Student: The target is thymidylate kinase from Streptomyces: MIAGRGLLVAIEGPGGVGKSTVTALVARLLGAEGVPVLATREPTDTALGNLARHGTDDYQGEAMACLVAADRFKHGETIQPALERGDVVVCDRYIASSLALQCMDGVDREFVWLLNERQVQPDLTVMVSGDPEVIEARLTARGAHSRYERAEDSSLVECAYFAEAGKFLRGKGHRVLDLDATETPAEEVARLTVAAITRLRKDPTDAGRVDVQPQQPVPGARGATAPVPGAAAGAGARAHGDGAQRGV

The starting design is a nanobody: EVQLVESGGGLVQPGGSLRLSCAASGFRIAVYPMSWVRQAPGKGLEWIGRIYYRGRTNYNPSLESLVTISRDNSKNTLYLQMNSLRAEDTATYYCARGDLLGSGGSGLDGLDVWGQGTTVTVSS

Backbone model:
Amino acid sequence: MIAGRGLLVAIEGPGGVGKSTVTALVARLLGAEGVPVLATREPTDTALGNLARHGTDDYQGEAMACLVAADRFKHGETIQPALERGDVVVCDRYIASSLALQCMDGVDREFVWLLNERQVQPDLTVMVSGDPEVIEARLTARGAHSRYERAEDSSLVECAYFAEAGKFLRGKGHRVLDLDATETPAEEVARLTVAAITRLRKDPTDAGRVDVQPQQPVPGARGATAPVPGAAAGAGARAHGDGAQRGV
Amino acid sequence: EVQLVESGGGLVQPGGSLRLSCAASGFRIAVYPMSWVRQAPGKGLEWIGRIYYRGRTNYNPSLESLVTISRDNSKNTLYLQMNSLRAEDTATYYCARGDLLGSGGSGLDGLDVWGQGTTVTVSS
């Protein structure tokens, strides 16, 4: 007996974009099709996860990054057996949330990636985006839930950081599906997500095509604007490895 | 178009102070990690420091006692306050925009938009 491989699917995006609604709908649609599904979220509902969820005023920077990563490693003890059983695991927030939110707090992205490169990796990251003004209106109607959501311009900033987290994860070989929820109702976002999951379950060799960003040969890549000839390598420049240090 | 324009350079006496400004257009500085970098005549680039979205700053340890980075988001302007200036602080000073997620290493990595620079001369 050889069970089909399970899939880890992360539902990601800024606060207020509708991730929890999409997650619930995806789980219902898969369940109605007889697909074994586990819906979950991060931070988890454990004592550690609740400390991370409710401690954003008390924990910042690298401390929060480590706290979230520890919760994620513990969550992997639930996720990995579910994947081995062939379940589709649908997780509301995962690695992209750490990249976006922790880098907003000034944590170095390579440190965030170090904490996450040995986690259970998602087979699909669904990046739910939206108009920052629409998202801000939704958050105002609900009240803010964390210091990230209470900060001025937070929806604009979160949208930008999640978009960059998606680009970074694609560079690591992750499958990222971008879905715009501004004018697309949550039911349709969920149906598009289920379609991508179904395709991956049927043809794992085609999984890398779900939302592959077009990569064209650029005959001459434009460099960053450089006011000094030596500074022309600024965007692609070699960092002087003996120079400034990370950290305080 | 995305642009950074530094100002406030000039001649200053040793032991003096100076505040440089960097006006940004085409993007919001509040969103991006923002850096100051300097280049003394005939020398390479030296990263001074960086400010992040929530106001956290990191400095080059050799310059930390000399400088303070701040910003005014309503004016879309980055500042570098320099105190106790010495002749070796004579340089062209640049502001630069970093990747949203930041880059590890020396602080010069991932700087994609640069200003033209403003020259500071510390001389009696």

How does it sit?

Tutor: Every structure and outcome here is computed, with nothing measured in an assay. In CDR1, R28 forms a salt bridge with target D153. In CDR2, Y53 lies against target M104 and V157, and R56 pairs with target E62. In CDR3, L100 and L101 cover a helical surface including target Y161, E164 and F168, while D99 pairs with target R109.

Student: Is binding preserved in the A30T+R54Y variant?

Tutor: Preserved and improved, by prediction. Binder R54 hydrogen-bonds to the backbone of target R147, but puts two positive charges close together. Y54 instead rests against target M104, D105, Y148 and A151, while T30 only grazes target E152. Relieving repulsion may help, though this step doesn't separate the substitutions. Both enter the parent sequence.

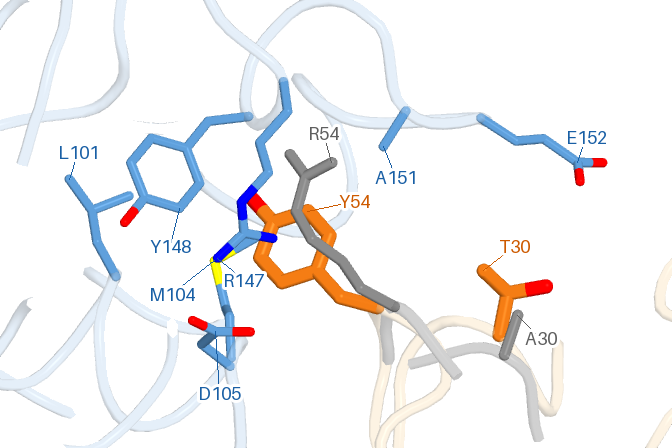
A30T+R54Y near target M104, R147, Y148 and E152, with old side chains gray, new ones orange and target residues blue. Here and below, any dashes link polar atoms that lie close in one sampled model; the text counts only contacts that most of the models share.

Student: What's the verdict on V31S+P33F?

Tutor: Strongly unfavourable, with much weaker predicted binding. In the parent sequence, V31 meets target V157 and P33 brushes target Y161. The variant has no reliable placement, so lost nonpolar contact or crowding by phenylalanine remain guesses.

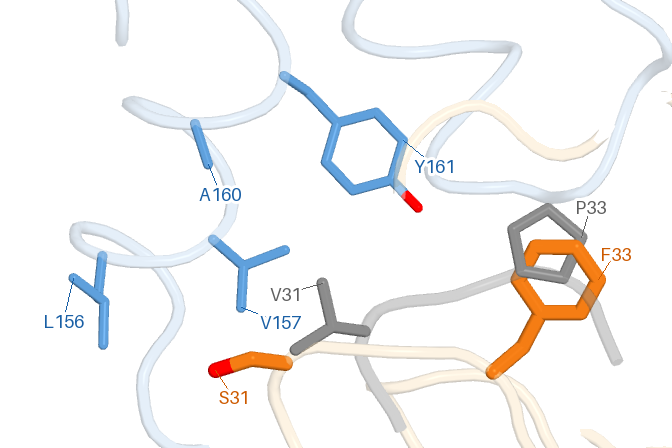
V31S+P33F near target L156, V157, A160 and Y161.

Student: Would P33L+D112E outcompete the parent sequence?

Tutor: No, it is predicted to lose badly. Binder D112 only skims target A226, and again the variant cannot be placed confidently. Replacing binder P33 is common to both steps, which casts suspicion on losing its rigid ring.

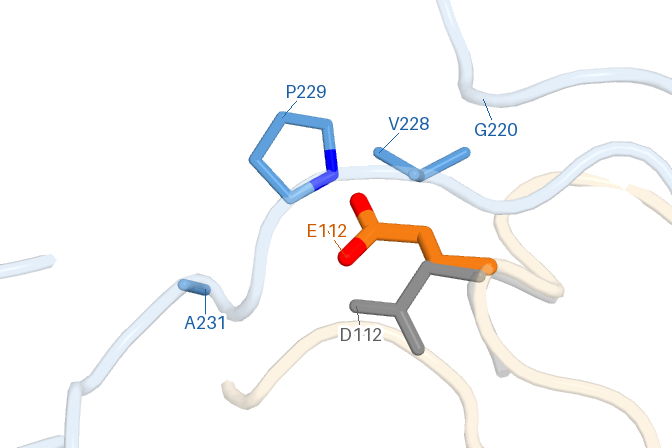
D112E, with the variant laid onto the earlier pose, near target V228, P229 and A231.

Student: If we introduce Y53F, should the binder improve?

Tutor: No, expect no meaningful change. Removing the hydroxyl costs hydrogen bonds to the backbone of target E152 and S154, but the ring still covers target M104, A151 and V157. That suggests packing matters more here. Y53 stays.

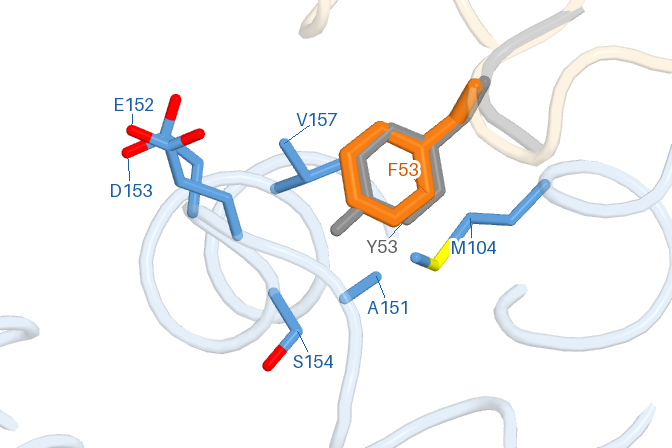
Y53F near target M104, A151, E152, S154 and V157.

Student: Does binding hold up with G105R+S106T?

Tutor: Yes, it is predicted to be essentially preserved. Neither binder position holds a lasting contact before or after, which may explain the tolerance. Neither substitution is kept.

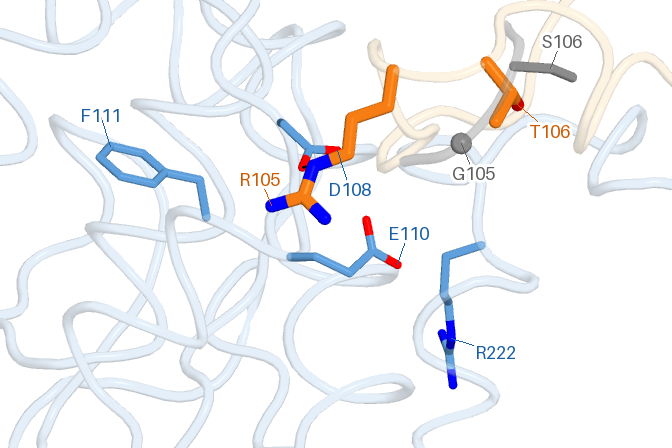
G105R+S106T near target D108, E110, F111 and R222.

Student: How does S103D fare?

Tutor: Unfavourably, with weaker modelled binding. Serine and aspartate both just brush target D108 and R109, so the contacts don't explain it. Repulsion from target D108 is one possibility.

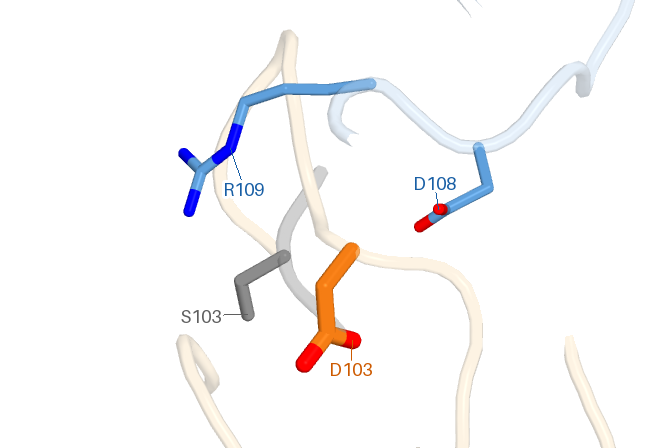
S103D beside target D108 and R109.

Student: Would L108Q+D109W beat the parent sequence for the target?

Tutor: No, it is expected to lose. These binder positions make no stable contact in either version. The pose shifts and binder V31 loses its backbone hydrogen bond to target Y161, so the effect may be indirect, through loop shape.

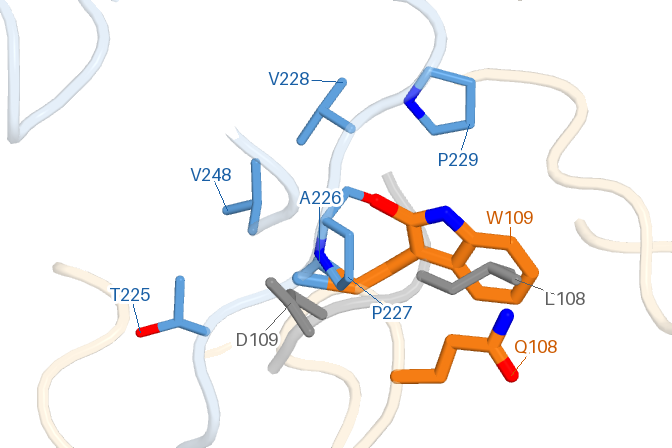
L108Q+D109W, with the old binder laid onto the new pose, near target A226, P227 and V228.

Student: Should we expect a gain from Y53H?

Tutor: No, expect a decline. Histidine still meets target M104 and V157, but loses target A151 and the hydrogen bonds to the target backbone. Since phenylalanine manages without those bonds, the smaller, more polar ring probably suits this patch less well.

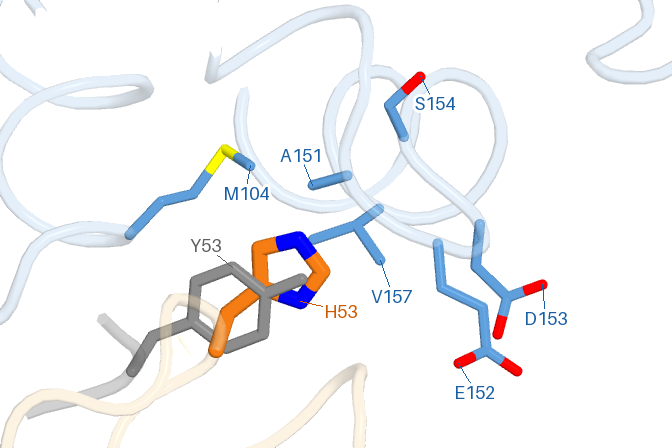
Y53H near target M104, A151, E152 and V157.

Student: Is binding retained with Y54L+S106E?

Tutor: Yes, predicted binding is about the same. Binder L54 keeps contact with target M104, D105 and Y148, loses A151, and adds a hydrogen bond between its backbone and that of M104. Binder E106 finds no regular partner. An aromatic ring seems optional at 54, but the parent sequence stands.

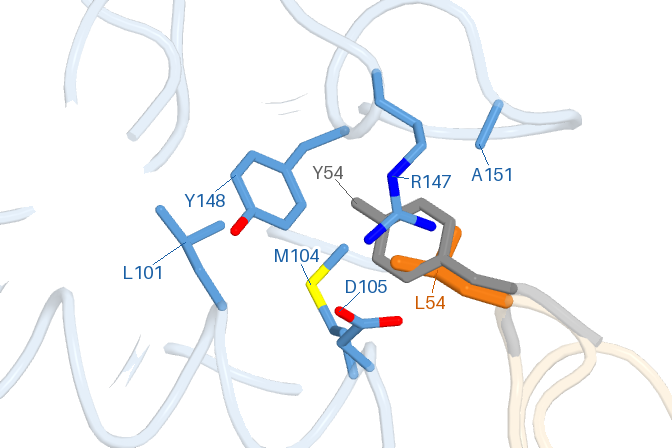
Y54L near target M104, D105, Y148 and A151.

Student: What's the verdict on D99E?

Tutor: Favourable: computed binding improves. Although binder D99 pairs with target R109 in the starting design, it has no steady partner in the current parent sequence. Glutamate makes that salt bridge, plausibly because its extra methylene gives more reach. The backbones of binder G102 and target R109 also gain a hydrogen bond. D99E is carried forward.

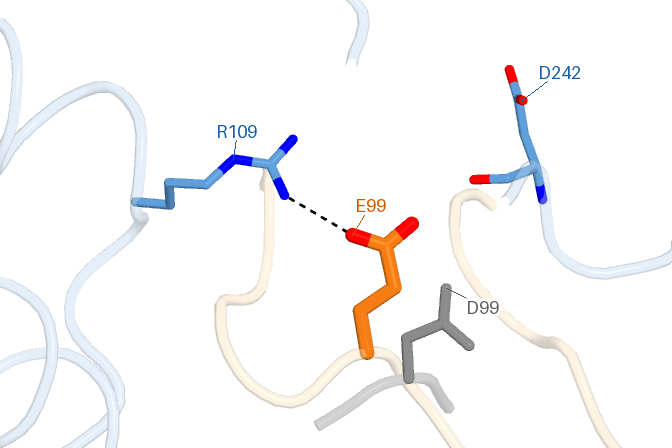
D99E with target R109 and D242.

Student: Would R56Y outcompete this parent sequence?

Tutor: No, the prediction is that it would lose. Binder R56 forms a salt bridge with target E62 and hydrogen-bonds to the backbone of target D105 and G106. Tyrosine merely grazes D105, and the binder sits differently. This acidic spot appears to want arginine's charge and hydrogen-bond donors.

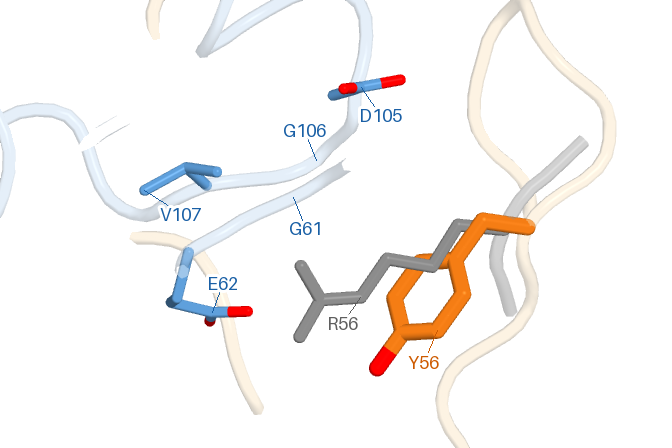
R56Y near target E62, D105 and G106.

Student: If we introduce Y54F, should we expect improvement?

Tutor: No, expect little change. Phenylalanine keeps the contacts with target M104, D105 and A151 and adds R147 and Y148. Like the leucine variant, this suggests an uncharged packing group suffices. Binder Y54 stays.

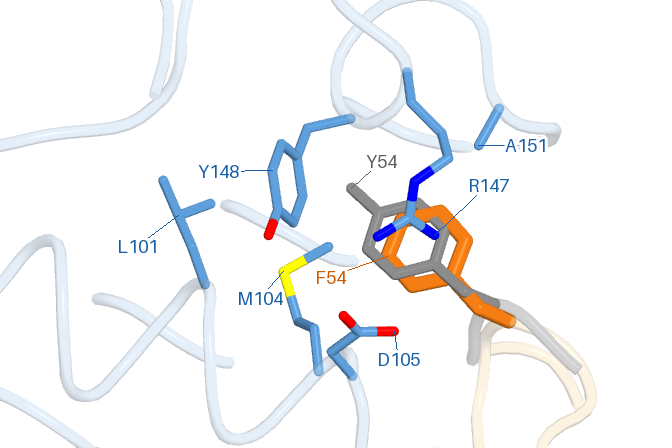
Y54F near target M104, D105, R147, Y148 and A151.

Student: Is binding preserved with P33M?

Tutor: No, it is predicted to fall sharply. Methionine, like proline, only lightly touches target Y161, while binder R56 loses contacts with target D105 and G106. Direct contact explains little, so proline may be holding the binder's loop in shape. That would fit the leucine and phenylalanine variants too.

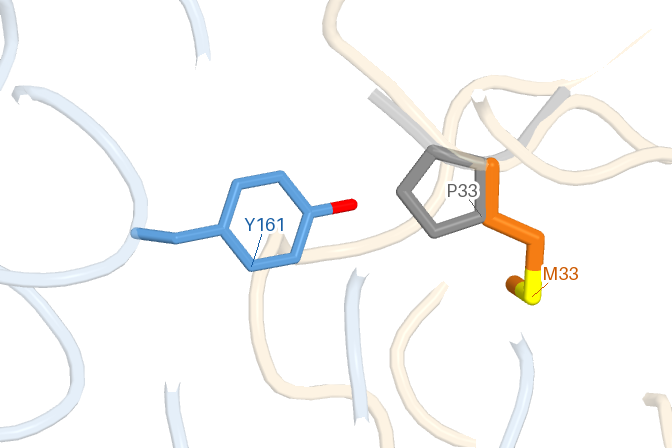
P33M beside target Y161.

Student: How does L100H+G102A come out?

Tutor: Favourably, with stronger predicted binding. Histidine covers the same target A160, Y161 and E164 as leucine, and alanine keeps the backbone hydrogen bond to target R109. Those unchanged contacts don't explain the gain. Histidine might suit the acidic E164, or alanine might stiffen the loop, but neither can be credited alone. Both join the parent sequence.

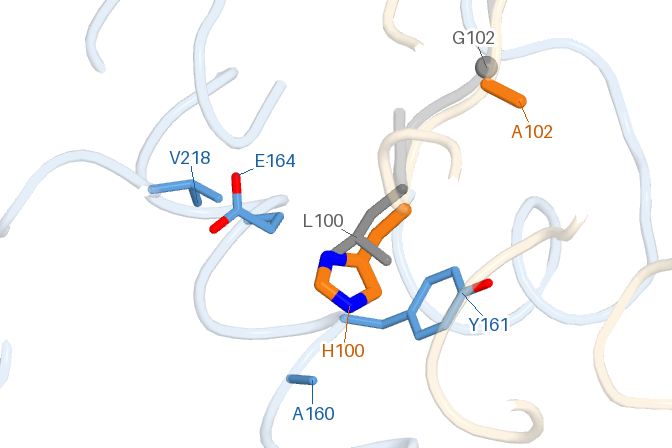
L100H+G102A near target A160, Y161 and E164.

Student: Would L101Y+L111R win against the parent sequence?

Tutor: No, it is predicted to lose by a wide margin. Binder L101 nestles among target C103, R109, E164 and F168, whereas tyrosine keeps only E164, in a different pose. Binder position 111 has no consistent contact either way. Tyrosine may be too bulky, though L111R could also contribute.

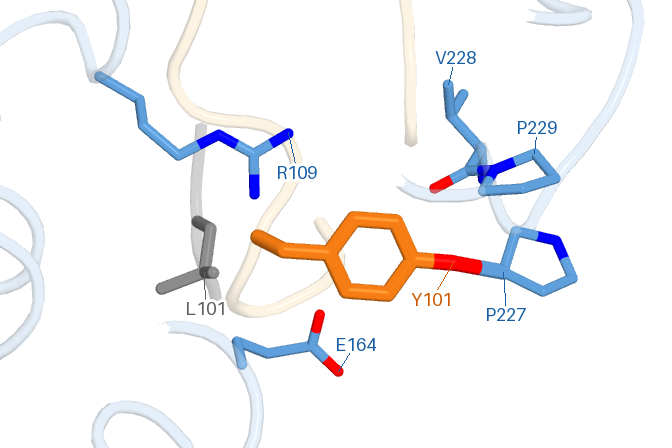
L101Y, with the old binder laid onto the new pose, near target R109, E164 and V228.

Student: Should Y53I+S103G make a better binder?

Tutor: No, expect a steep decline. The binder adopts another pose, where isoleucine meets target M104, V157 and Y161 but loses A151 and the hydrogen bond to E152. Binder position 103 remains peripheral. A branched side chain may replace a flat ring poorly, but glycine could also loosen CDR3.

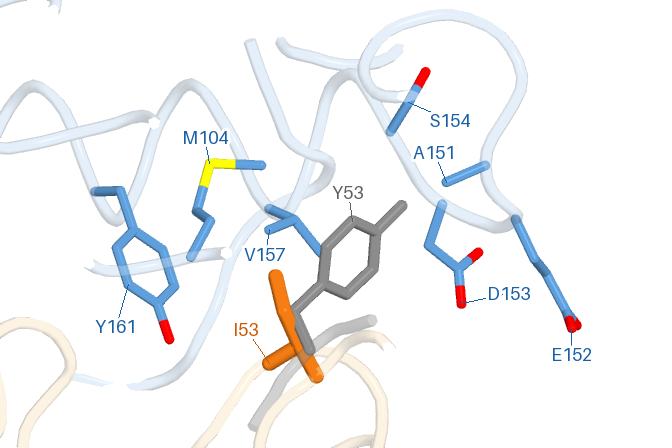
Y53I near target M104, A151, E152, V157 and Y161.

Student: Which design ranks best overall?

Tutor: The one carrying A30T+R54Y+D99E+L100H+G102A, which has a confidently modelled interface and is predicted to bind far better than the start: EVQLVESGGGLVQPGGSLRLSCAASGFRITVYPMSWVRQAPGKGLEWIGRIYYYGRTNYNPSLESLVTISRDNSKNTLYLQMNSLRAEDTATYYCARGEHLASGGSGLDGLDVWGQGTTVTVSS

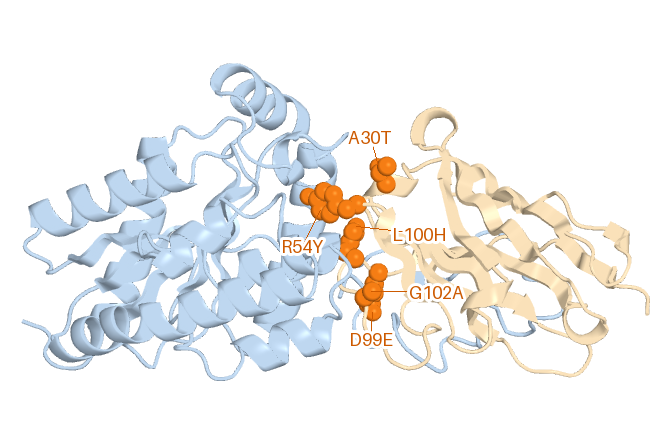
The whole final complex, with the target pale blue, the binder pale orange and side chains that differ from the start as orange spheres.

Student: So what does this target want from a binder?

Tutor: The predictions favour complementary charges around close packing. Binder R28 faces target E152 and D153, binder R56 faces target E62, and binder E99 reaches target R109. Binder position 53 prefers tyrosine or phenylalanine against target M104, A151 and V157, with an uncharged packing residue beside it at 54. In CDR3, they favour H100 together with A102, and leucine at 101 against target C103 and F168.

They also favour keeping binder P33, despite its slight contact. Avoid histidine at binder position 53, tyrosine at 56 and aspartate at 103. Arginine at 54, isoleucine at 53 and tyrosine at 101 look unpromising too, though that evidence comes from paired substitutions. Binder positions 105 and 106 appear to tolerate change.